# Fitting a helical minibinder to a nonpolar patch

How does a helical protein grip a surface that offers little charge to pair with? Our site, on an activator protein from Betaproteobacteria, consists mostly of nonpolar and small residues, spread over loops, a strand and a helical stretch. The chemical problem is to cover that uneven surface without crowding it or burying unpaired polar groups.

The target sequence: MPFTASGPATVSKAGIPIGCTVVFTGTIDGAGKLLITSASFSGSALCKVIKANASVTSPWSGQVDSPIQLTLDNVSVNVSAPFVGGQCGPSKVTAQIRESDGETIIGLNSITLSGGCSMTGALTTSPYMHISP

The starting minibinder, 92 residues long: NSFFKFFEFFLRLYRSADEEKKRKIRNFLADLLELEVEEYEKRAKESEDDEEASYYYRRAARIMKKLAEKLRRSDDDRKLKEVYDEFQRAFQ

This is the structural model for those sequences.
């Protein structure tokens, strides 16, 4: 089934934070397997220097591991800034997932990507995902 | 907010850079300011129903455009710090 996850996020590379609004777009199945086929970063002009490599042919793949944990693989972004920018990932990361008052939230708690990168965010899914039995 | 920290980082890098690297930093920061100008001009048009917001966005765009021009014309280390200080004062 198609889904989006959107909310505030900060991408950090070499200690330089870039705060954006992030939208993940993709699919989730009945077994909790995710494919993220697009990730966009918006807000200030700084967010235009961040480009995700998620695509239909090279998606970020994910698995809801438990009612509170989501594993994502192939996570990668490029930061187009001179001298200190470059590639973050691809990396496998552990994220959080939770249900709160009619919302499903994917939490990124300083997840680490190769290349001296990290990401923090809180993304609300659409549609709501019932992840508890 | 992130823009100030980003600008601050490049200001520090600028102080120890050779002339070619200094020129690249100035042009990159000017390019970023020009992208922000475009974004703020768009927001001003989208906020025509809110006079205070529209005025804020237009004023911010004008200031950033002037700062970008100043950055592109400057060979002087003092000009980059002047641009940063002026930017910080305008957007506190």
């Amino acid at each position: 089934m198609p889904f989006t996850a959107s909310g505030p996020a900060t991408v950090s590379k070499a200690g330089i934070p870039i705060g954006c609004t992030v939208v993940f777009t993709g699919t989730i199945d009945g077994a909790g397997k995710l494919l993220i086929t697009s990730a966009s970063f918006s807000g200030s002009a700084l967010c235009k220097v961040i480009k995700a490599n998620a695509s239909v042919t090279s998606p970020w793949s994910g698995q809801v591991d438990s009612p509170i944990q989501l594993t994502l693989d192939n996570v990668s972004v490029n930061v187009s800034a001179p001298f200190v920018g470059g590639q973050c990932g691809p990396s496998k990361v552990t994220a959080q997932i939770r249900e709160s008052d009619g919302e499903t939230i994917i939490g990124l708690n300083s997840i680490t990507l190769s290349g001296g990168c990290s990401m923090t965010g809180a993304l609300t899914t659409s549609p709501y995902m019932h992840i508890s039995p | 907010n992130s823009f100030f920290k980003f600008f601050e980082f490049f200001l520090r890098l600028y102080r120890s850079a050779d002339e070619e690297k200094k020129r690249k930093i100035r042009n990159f920061l000017a390019d970023l300011l020009e992208l922000e100008v475009e974004e703020y001009e768009k927001r001003a048009k989208e906020s025509e129903d809110d006079e205070e917001a529209s005025y804020y966005y237009r004023r911010a765009a004008r200031i950033m455009k002037k700062l970008a021009e100043k950055l592109r014309r400057s060979d002087d280390d003092r000009k980059l710090k002047e641009v940063y200080d002026e930017f910080q004062r305008a957007f506190q």

All structures and binding effects here are computed, not measured. The binder meets the target through helices 1 and 2. Each mutant is built from, and compared with, the working design, meaning the best one so far.

## 1. S2D and R43D

As long as S2D and R43D are included, the binder is predicted to track the working design closely. Binder Asp2 keeps the hydrogen bond that Ser2 makes to the backbone of target Gly19. Binder Arg43 only grazes target Gly43, and Asp43 has no lasting contact. Binder Glu39 gains a salt bridge to target Lys48, without evident net benefit. Neither replacement is kept.

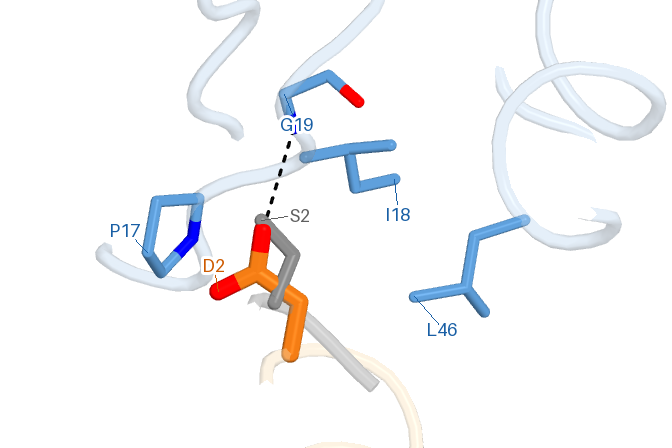
S2D near target Pro17, Ile18 and Gly19, with the old side chain gray, the new one orange and target residues blue. Dashes in these pictures mark polar contacts in a single prediction; the description keeps to bonds found in a majority of the models.

## 2. F3L and F10Q

For F3L with F10Q, predicted binding is lower. In helix 1, Phe3 rests on target Leu46 and Phe10 on target Pro82. The mutant cannot be placed reliably, so its contacts are unknown, and the loss of either ring could be responsible.

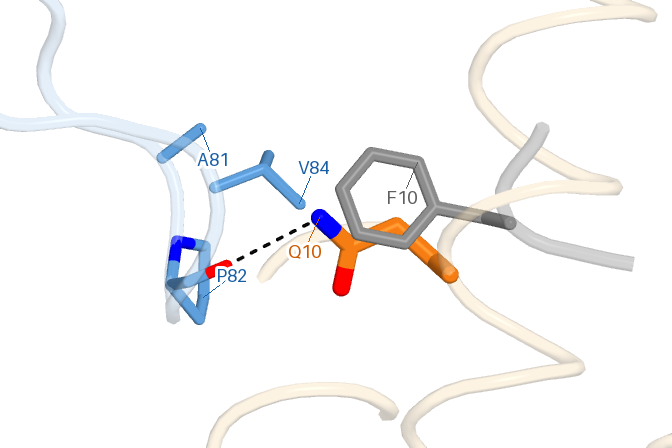
F10Q beside target Ala81, Pro82 and Val84.

## 3. F10Q, F28A and K66D

For the F10Q, F28A, K66D mutant, the modelled interface binds worse. Binder Phe10 and Phe28 share target Pro82, and Phe28 also covers target Val49 and Ala81. Lys66, in helix 3, has no stable target contact. No dependable pose emerges; removing both rings plausibly leaves the proline uncovered.

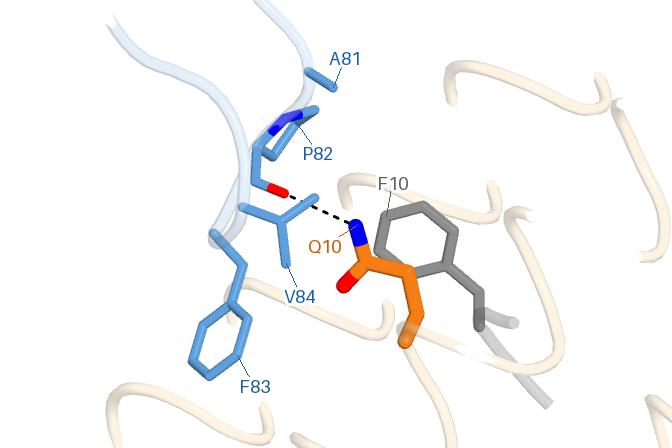
F10Q with target Ala81, Pro82, Phe83 and Val84.

## 4. K21Y

With K21Y, the binder is expected to underperform the working design. Lys21, in helix 2, lies against target Phe83, a contact that lysine's flexible hydrocarbon stem can supply. A rigid tyrosine ring may fit less easily, though the mutant's placement is too uncertain to tell.

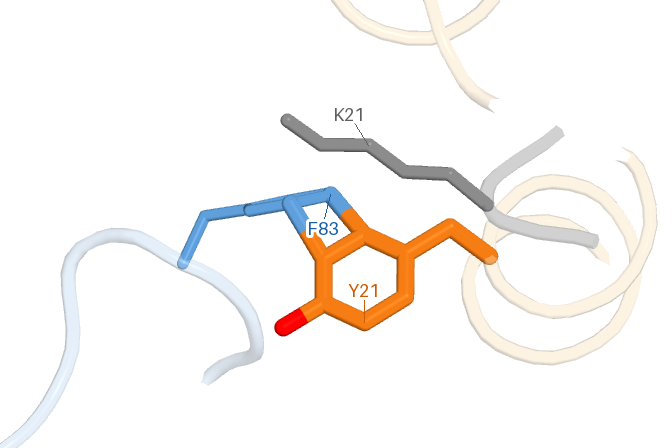
K21Y next to target Phe83.

## 5. F10Q

For F10Q alone, computed binding is lower, and no convincing pose is found. This isolates the binder's ring on target Pro82. Aromatic faces pack well against proline, whereas glutamine offers less nonpolar surface and an amide that needs hydrogen-bond partners, which probably explains the loss.

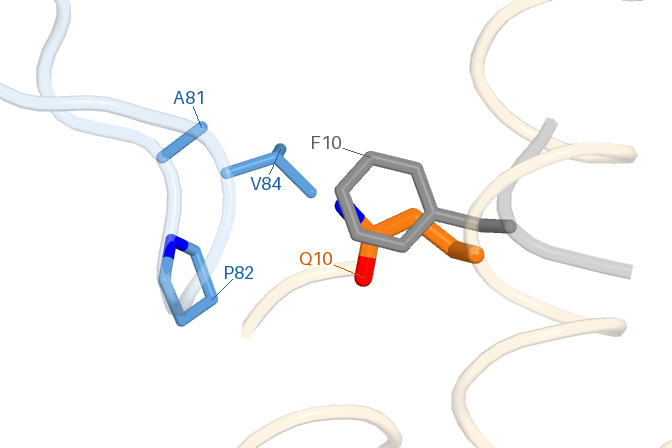
F10Q facing target Ala81, Pro82 and Val84.

## 6. L13F and L32F

For the L13F, L32F mutant, the interface is predicted to bind worse. Binder Leu13 touches target Phe83, and binder Leu32 touches target Leu46. Both replacements keep nonpolar character but add bulk. Crowding is possible, although without a trustworthy pose we cannot locate it.

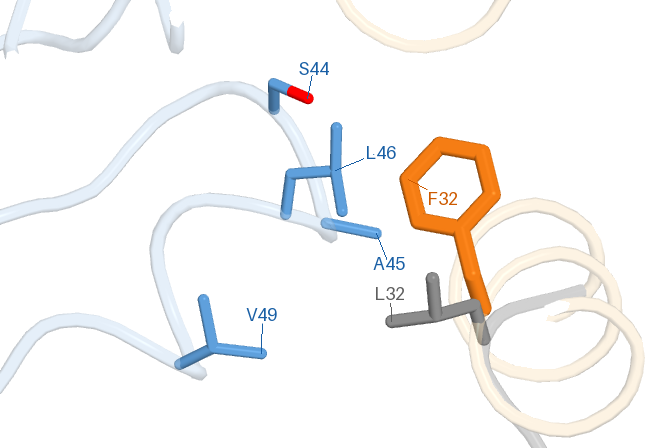
L32F near target Ser44, Ala45, Leu46 and Val49.

## 7. F9V and E39L

As long as F9V and E39L are included, the binder is predicted to outbind the working design. Binder Phe9 spans target Ile16 and Val84, while Val9 retains only Ile16. In helix 2, Glu39 brushes target Gly43, whereas Leu39 settles against target Ser44. Binder Leu13 loses its packing on target Phe83.

Leucine may suit this uncharged loop better than a carboxylate, which is costly to strip of water, but the two effects cannot be separated. This mutant becomes the working design.

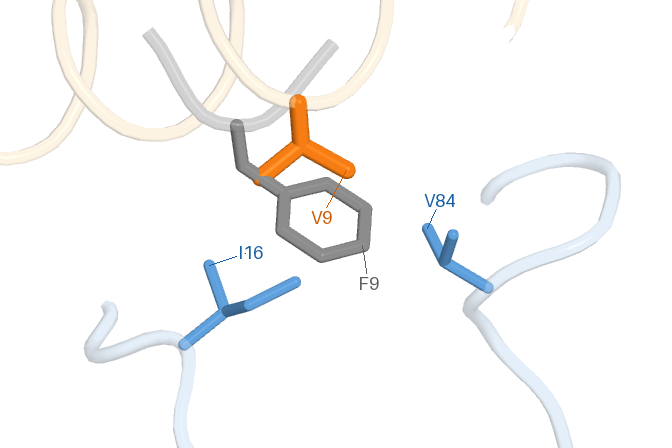
F9V beside target Ile16 and Val84.

## 8. F10Q

For F10Q in this new background, predicted binding is much lower. Binder Phe10 now covers target Val84 as well as Pro82, and the mutant has no reliable pose. With the neighboring Phe9 gone, the interface may depend more heavily on this ring.

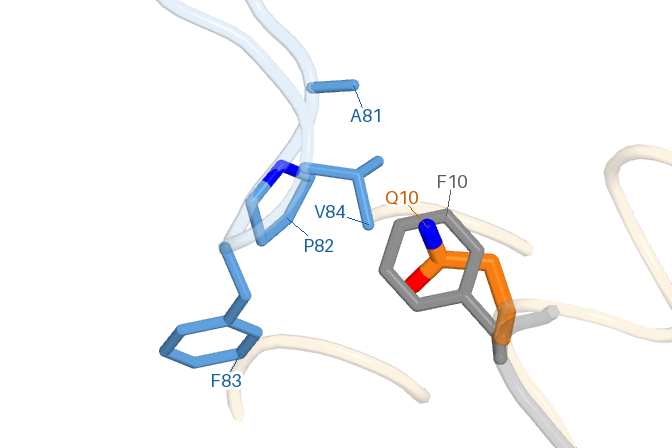
F10Q near target Ala81, Pro82, Phe83 and Val84.

## 9. F10Q and E36Q

For the F10Q, E36Q mutant, the computed interface binds far worse, with no settled pose. Binder Glu36 packs against target Ala45 and hydrogen-bonds to its backbone. Glutamine could in principle do likewise. Since removing the binder's ring from target Pro82 and Val84 already causes a large predicted loss, we learn little about E36Q.

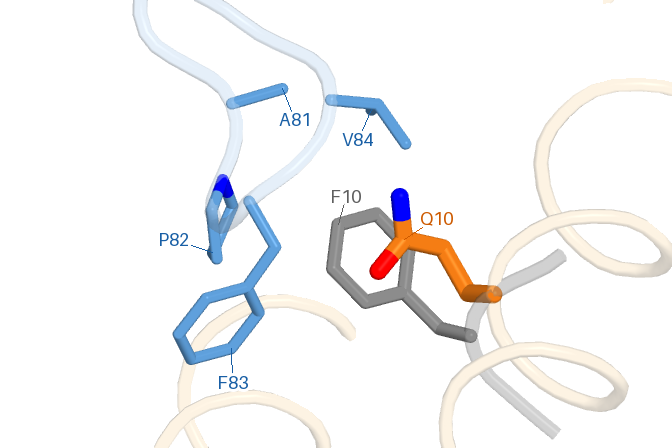
F10Q and the target loop from Ala81 to Val84.

## 10. F3W, F6A and L39W

With F3W, F6A and L39W, the binder is expected to outbind the working design by a wide margin. Binder Trp3 keeps the contact of Phe3 with target Leu46. Binder Phe6 lies across target Ile16, Ile18, Leu46 and Ala81, but Ala6 merely skims Ile16. Binder Trp39 trades leucine's contact with target Ser44 for packing and a backbone hydrogen bond at target Gly43. Binder Leu32 gains target Val49.

Shrinking position 6 may make room for the larger ring one helical turn away, though no replacement can be credited individually. All three enter the working design.

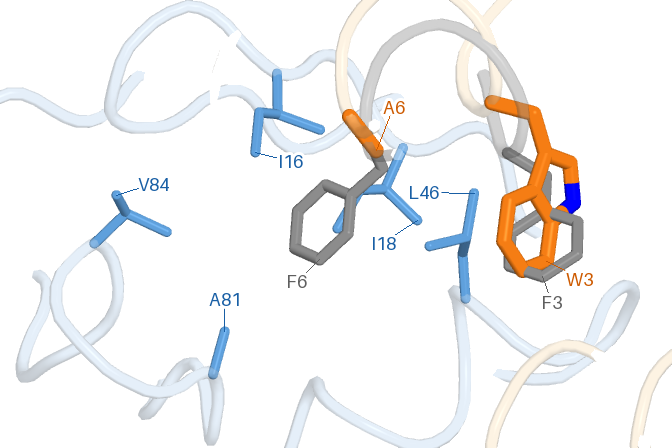
F6A and F3W among target Ile16, Ile18, Leu46, Ala81 and Val84.

## 11. K5N, F7V and V9I

For K5N, F7V and V9I together, modelled binding is much lower. Binder Lys5 leans on target Pro17 and binder Val9 on target Ile16, while Phe7 has no persistent target contact. The mutant's pose is unresolved. Asparagine may be too short to cover the proline, and both asparagine and valine are poor helix formers.

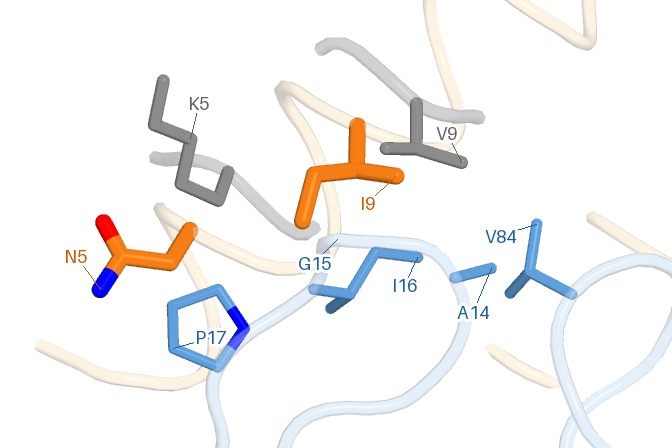
V9I and K5N near target Gly15, Ile16, Pro17 and Val84.

## 12. S2R, A6V and I25V

For the S2R, A6V, I25V mutant, the interface is predicted to bind far worse. Binder Ser2 hydrogen-bonds to the backbone of target Pro17, whereas Arg2 only packs there. Binder Val6 reaches target Leu46, and Val25 stays on target Phe83 as Ile25 does. In helix 2, Leu32 loses packing on target Ala45 and Glu36 on target Ser44. The missing hydrogen bond, or a shift caused by the bulkier Val6, could contribute.

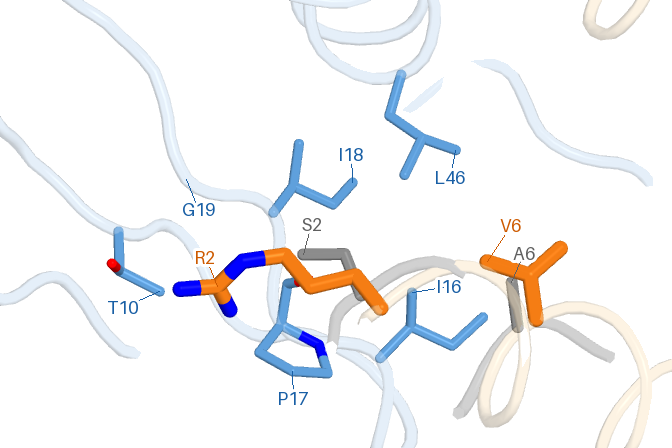
S2R and A6V with target Ile16, Pro17, Ile18, Gly19 and Leu46.

## 13. S2N, L13E and F28L

As long as S2N, L13E and F28L are included, the binder is predicted to fall far short of the working design. These replacements alter the hydrogen-bond partner of target Pro17, put a charge where leucine grazes target Phe83 and Val84, and remove the ring over target Val49, Ala81 and Pro82. Any could matter, and no credible pose distinguishes them.

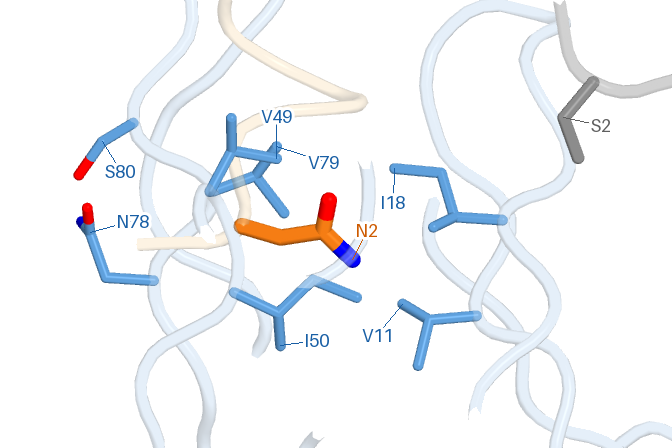
S2N, with the mutant laid onto the earlier design's pose, shown with target Val11, Ile18, Val49 and Ser80.

## 14. S2I, K5N and V9F

For S2I, K5N and V9F together, expected binding is much lower, and the pose is uncertain. Unlike Ser2, the binder's Ile2 side chain cannot hydrogen-bond to target Pro17, and Asn5 shortens the side chain lying on that proline. Binder Phe9 restores bulk where valine meets target Ile16. Together they may unsettle helix 1.

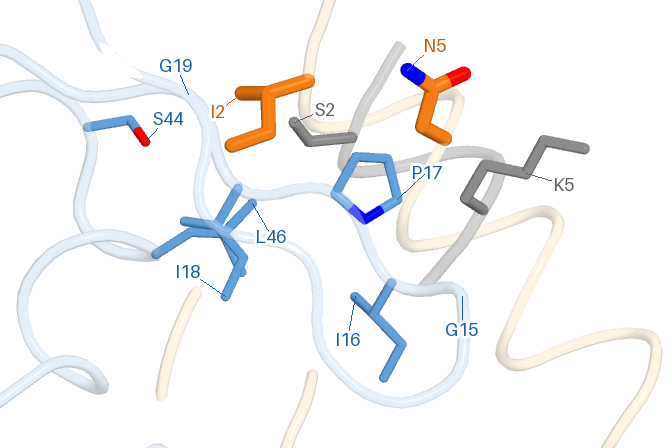
S2I and K5N near target Ile16, Pro17, Ile18 and Gly19.

## 15. S2D and K5F

For the S2D, K5F mutant, the modelled interface binds better. Binder Asp2 exchanges serine's hydrogen bond to target Pro17 for one to the backbone of target Gly19, and packs against Pro17 and Ile18. Binder Phe5 replaces lysine on target Pro17, plausibly providing a broader nonpolar face. Mutant 1 contains S2D without a predicted gain, but its background and companion replacement differ, so credit here remains shared. Both are carried forward.

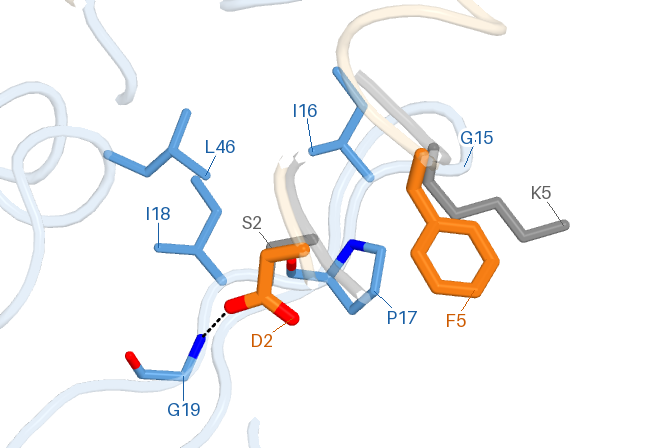
S2D and K5F beside target Ile16, Pro17, Ile18 and Gly19.

## 16. F10Q

With F10Q, the binder is predicted to underperform the working design severely. Binder Phe10 still covers target Pro82 and Val84, and the glutamine mutant again lacks a reliable pose. The changes elsewhere apparently cannot compensate for this ring.

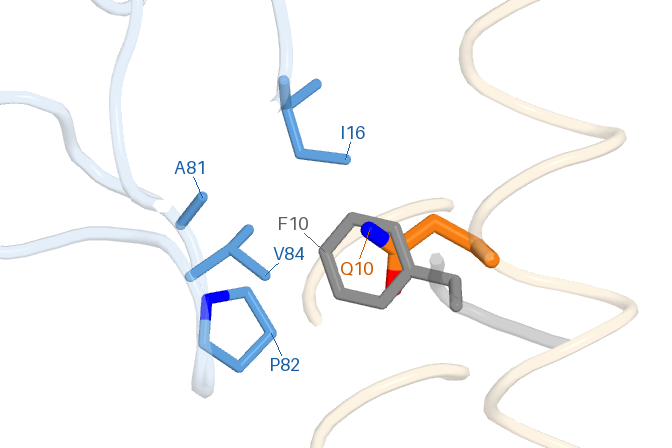
F10Q with target Ile16, Ala81, Pro82 and Val84.

## 17. W39L

For W39L, predicted binding is higher. Binder Trp39 now packs on target Gly43 and Ser44, without its earlier hydrogen bond. Leu39 instead meets target Ser44 and Ala45, while binder Leu32 loses Ala45. The compact side chain may fit better where this loop joins the target's helix. The replacement is kept, and it suggests that the predicted gain in mutant 10 may owe more to the helix 1 changes.

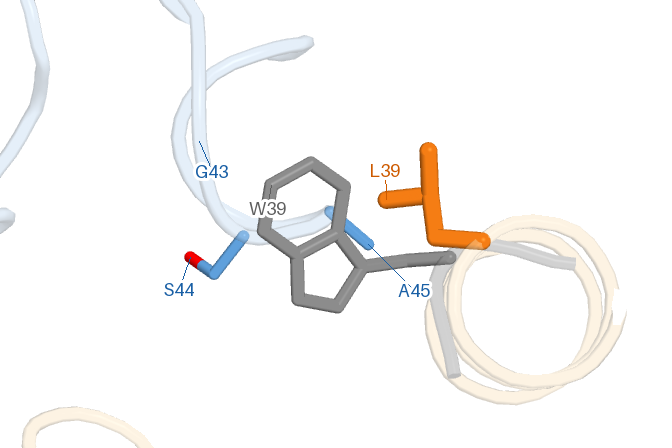
W39L beside target Gly43, Ser44 and Ala45.

## What this target asks of a binder

Mutant 17 is the best design overall. It carries S2D, F3W, K5F, F6A, F9V and E39L, has a confidently modelled interface, and is predicted to bind far better than the starting design.

Its sequence: NDWFFAFEVFLRLYRSADEEKKRKIRNFLADLLELEVELYEKRAKESEDDEEASYYYRRAARIMKKLAEKLRRSDDDRKLKEVYDEFQRAFQ

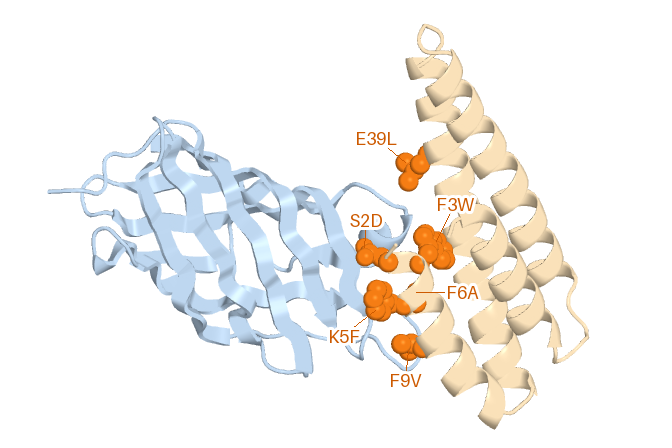
The final complex, with the target pale blue, the binder pale orange and side chains that differ from the start as orange spheres.

The predictions favor aromatic cover for the target's prolines. Binder Phe10, on target Pro82 and Val84, has the firmest support. Binder Phe28 over target Val49, Ala81 and Pro82, and binder Phe5 on target Pro17, follow the same pattern, though neither is tested alone.

Elsewhere in helix 1, they favor Trp3 on target Leu46 together with a small Ala6, a compact Val9 on target Ile16, and a short hydrogen-bonding residue at position 2, here aspartate at the backbone of target Gly19.

In helix 2, they favor aliphatic packing. Lys21, Lys24 and Ile25 meet target Phe83, Leu32 meets target Val49, Leu35 meets target Lys48, and Leu39 meets target Ser44 and Ala45. Binder Glu36 adds a hydrogen bond to the backbone of target Ala45. Several of these positions are retained without being individually tested.

The single replacements argue against glutamine at binder position 10, tyrosine at 21, and tryptophan in place of leucine at 39. More tentatively, the predictions discourage removing the ring at 28, asparagine at 5, and added bulk at 6, 9, 13 or 32. Overall, they favor nonpolar side chains sized to their patch, with polar groups placed where the target's backbone can pair with them.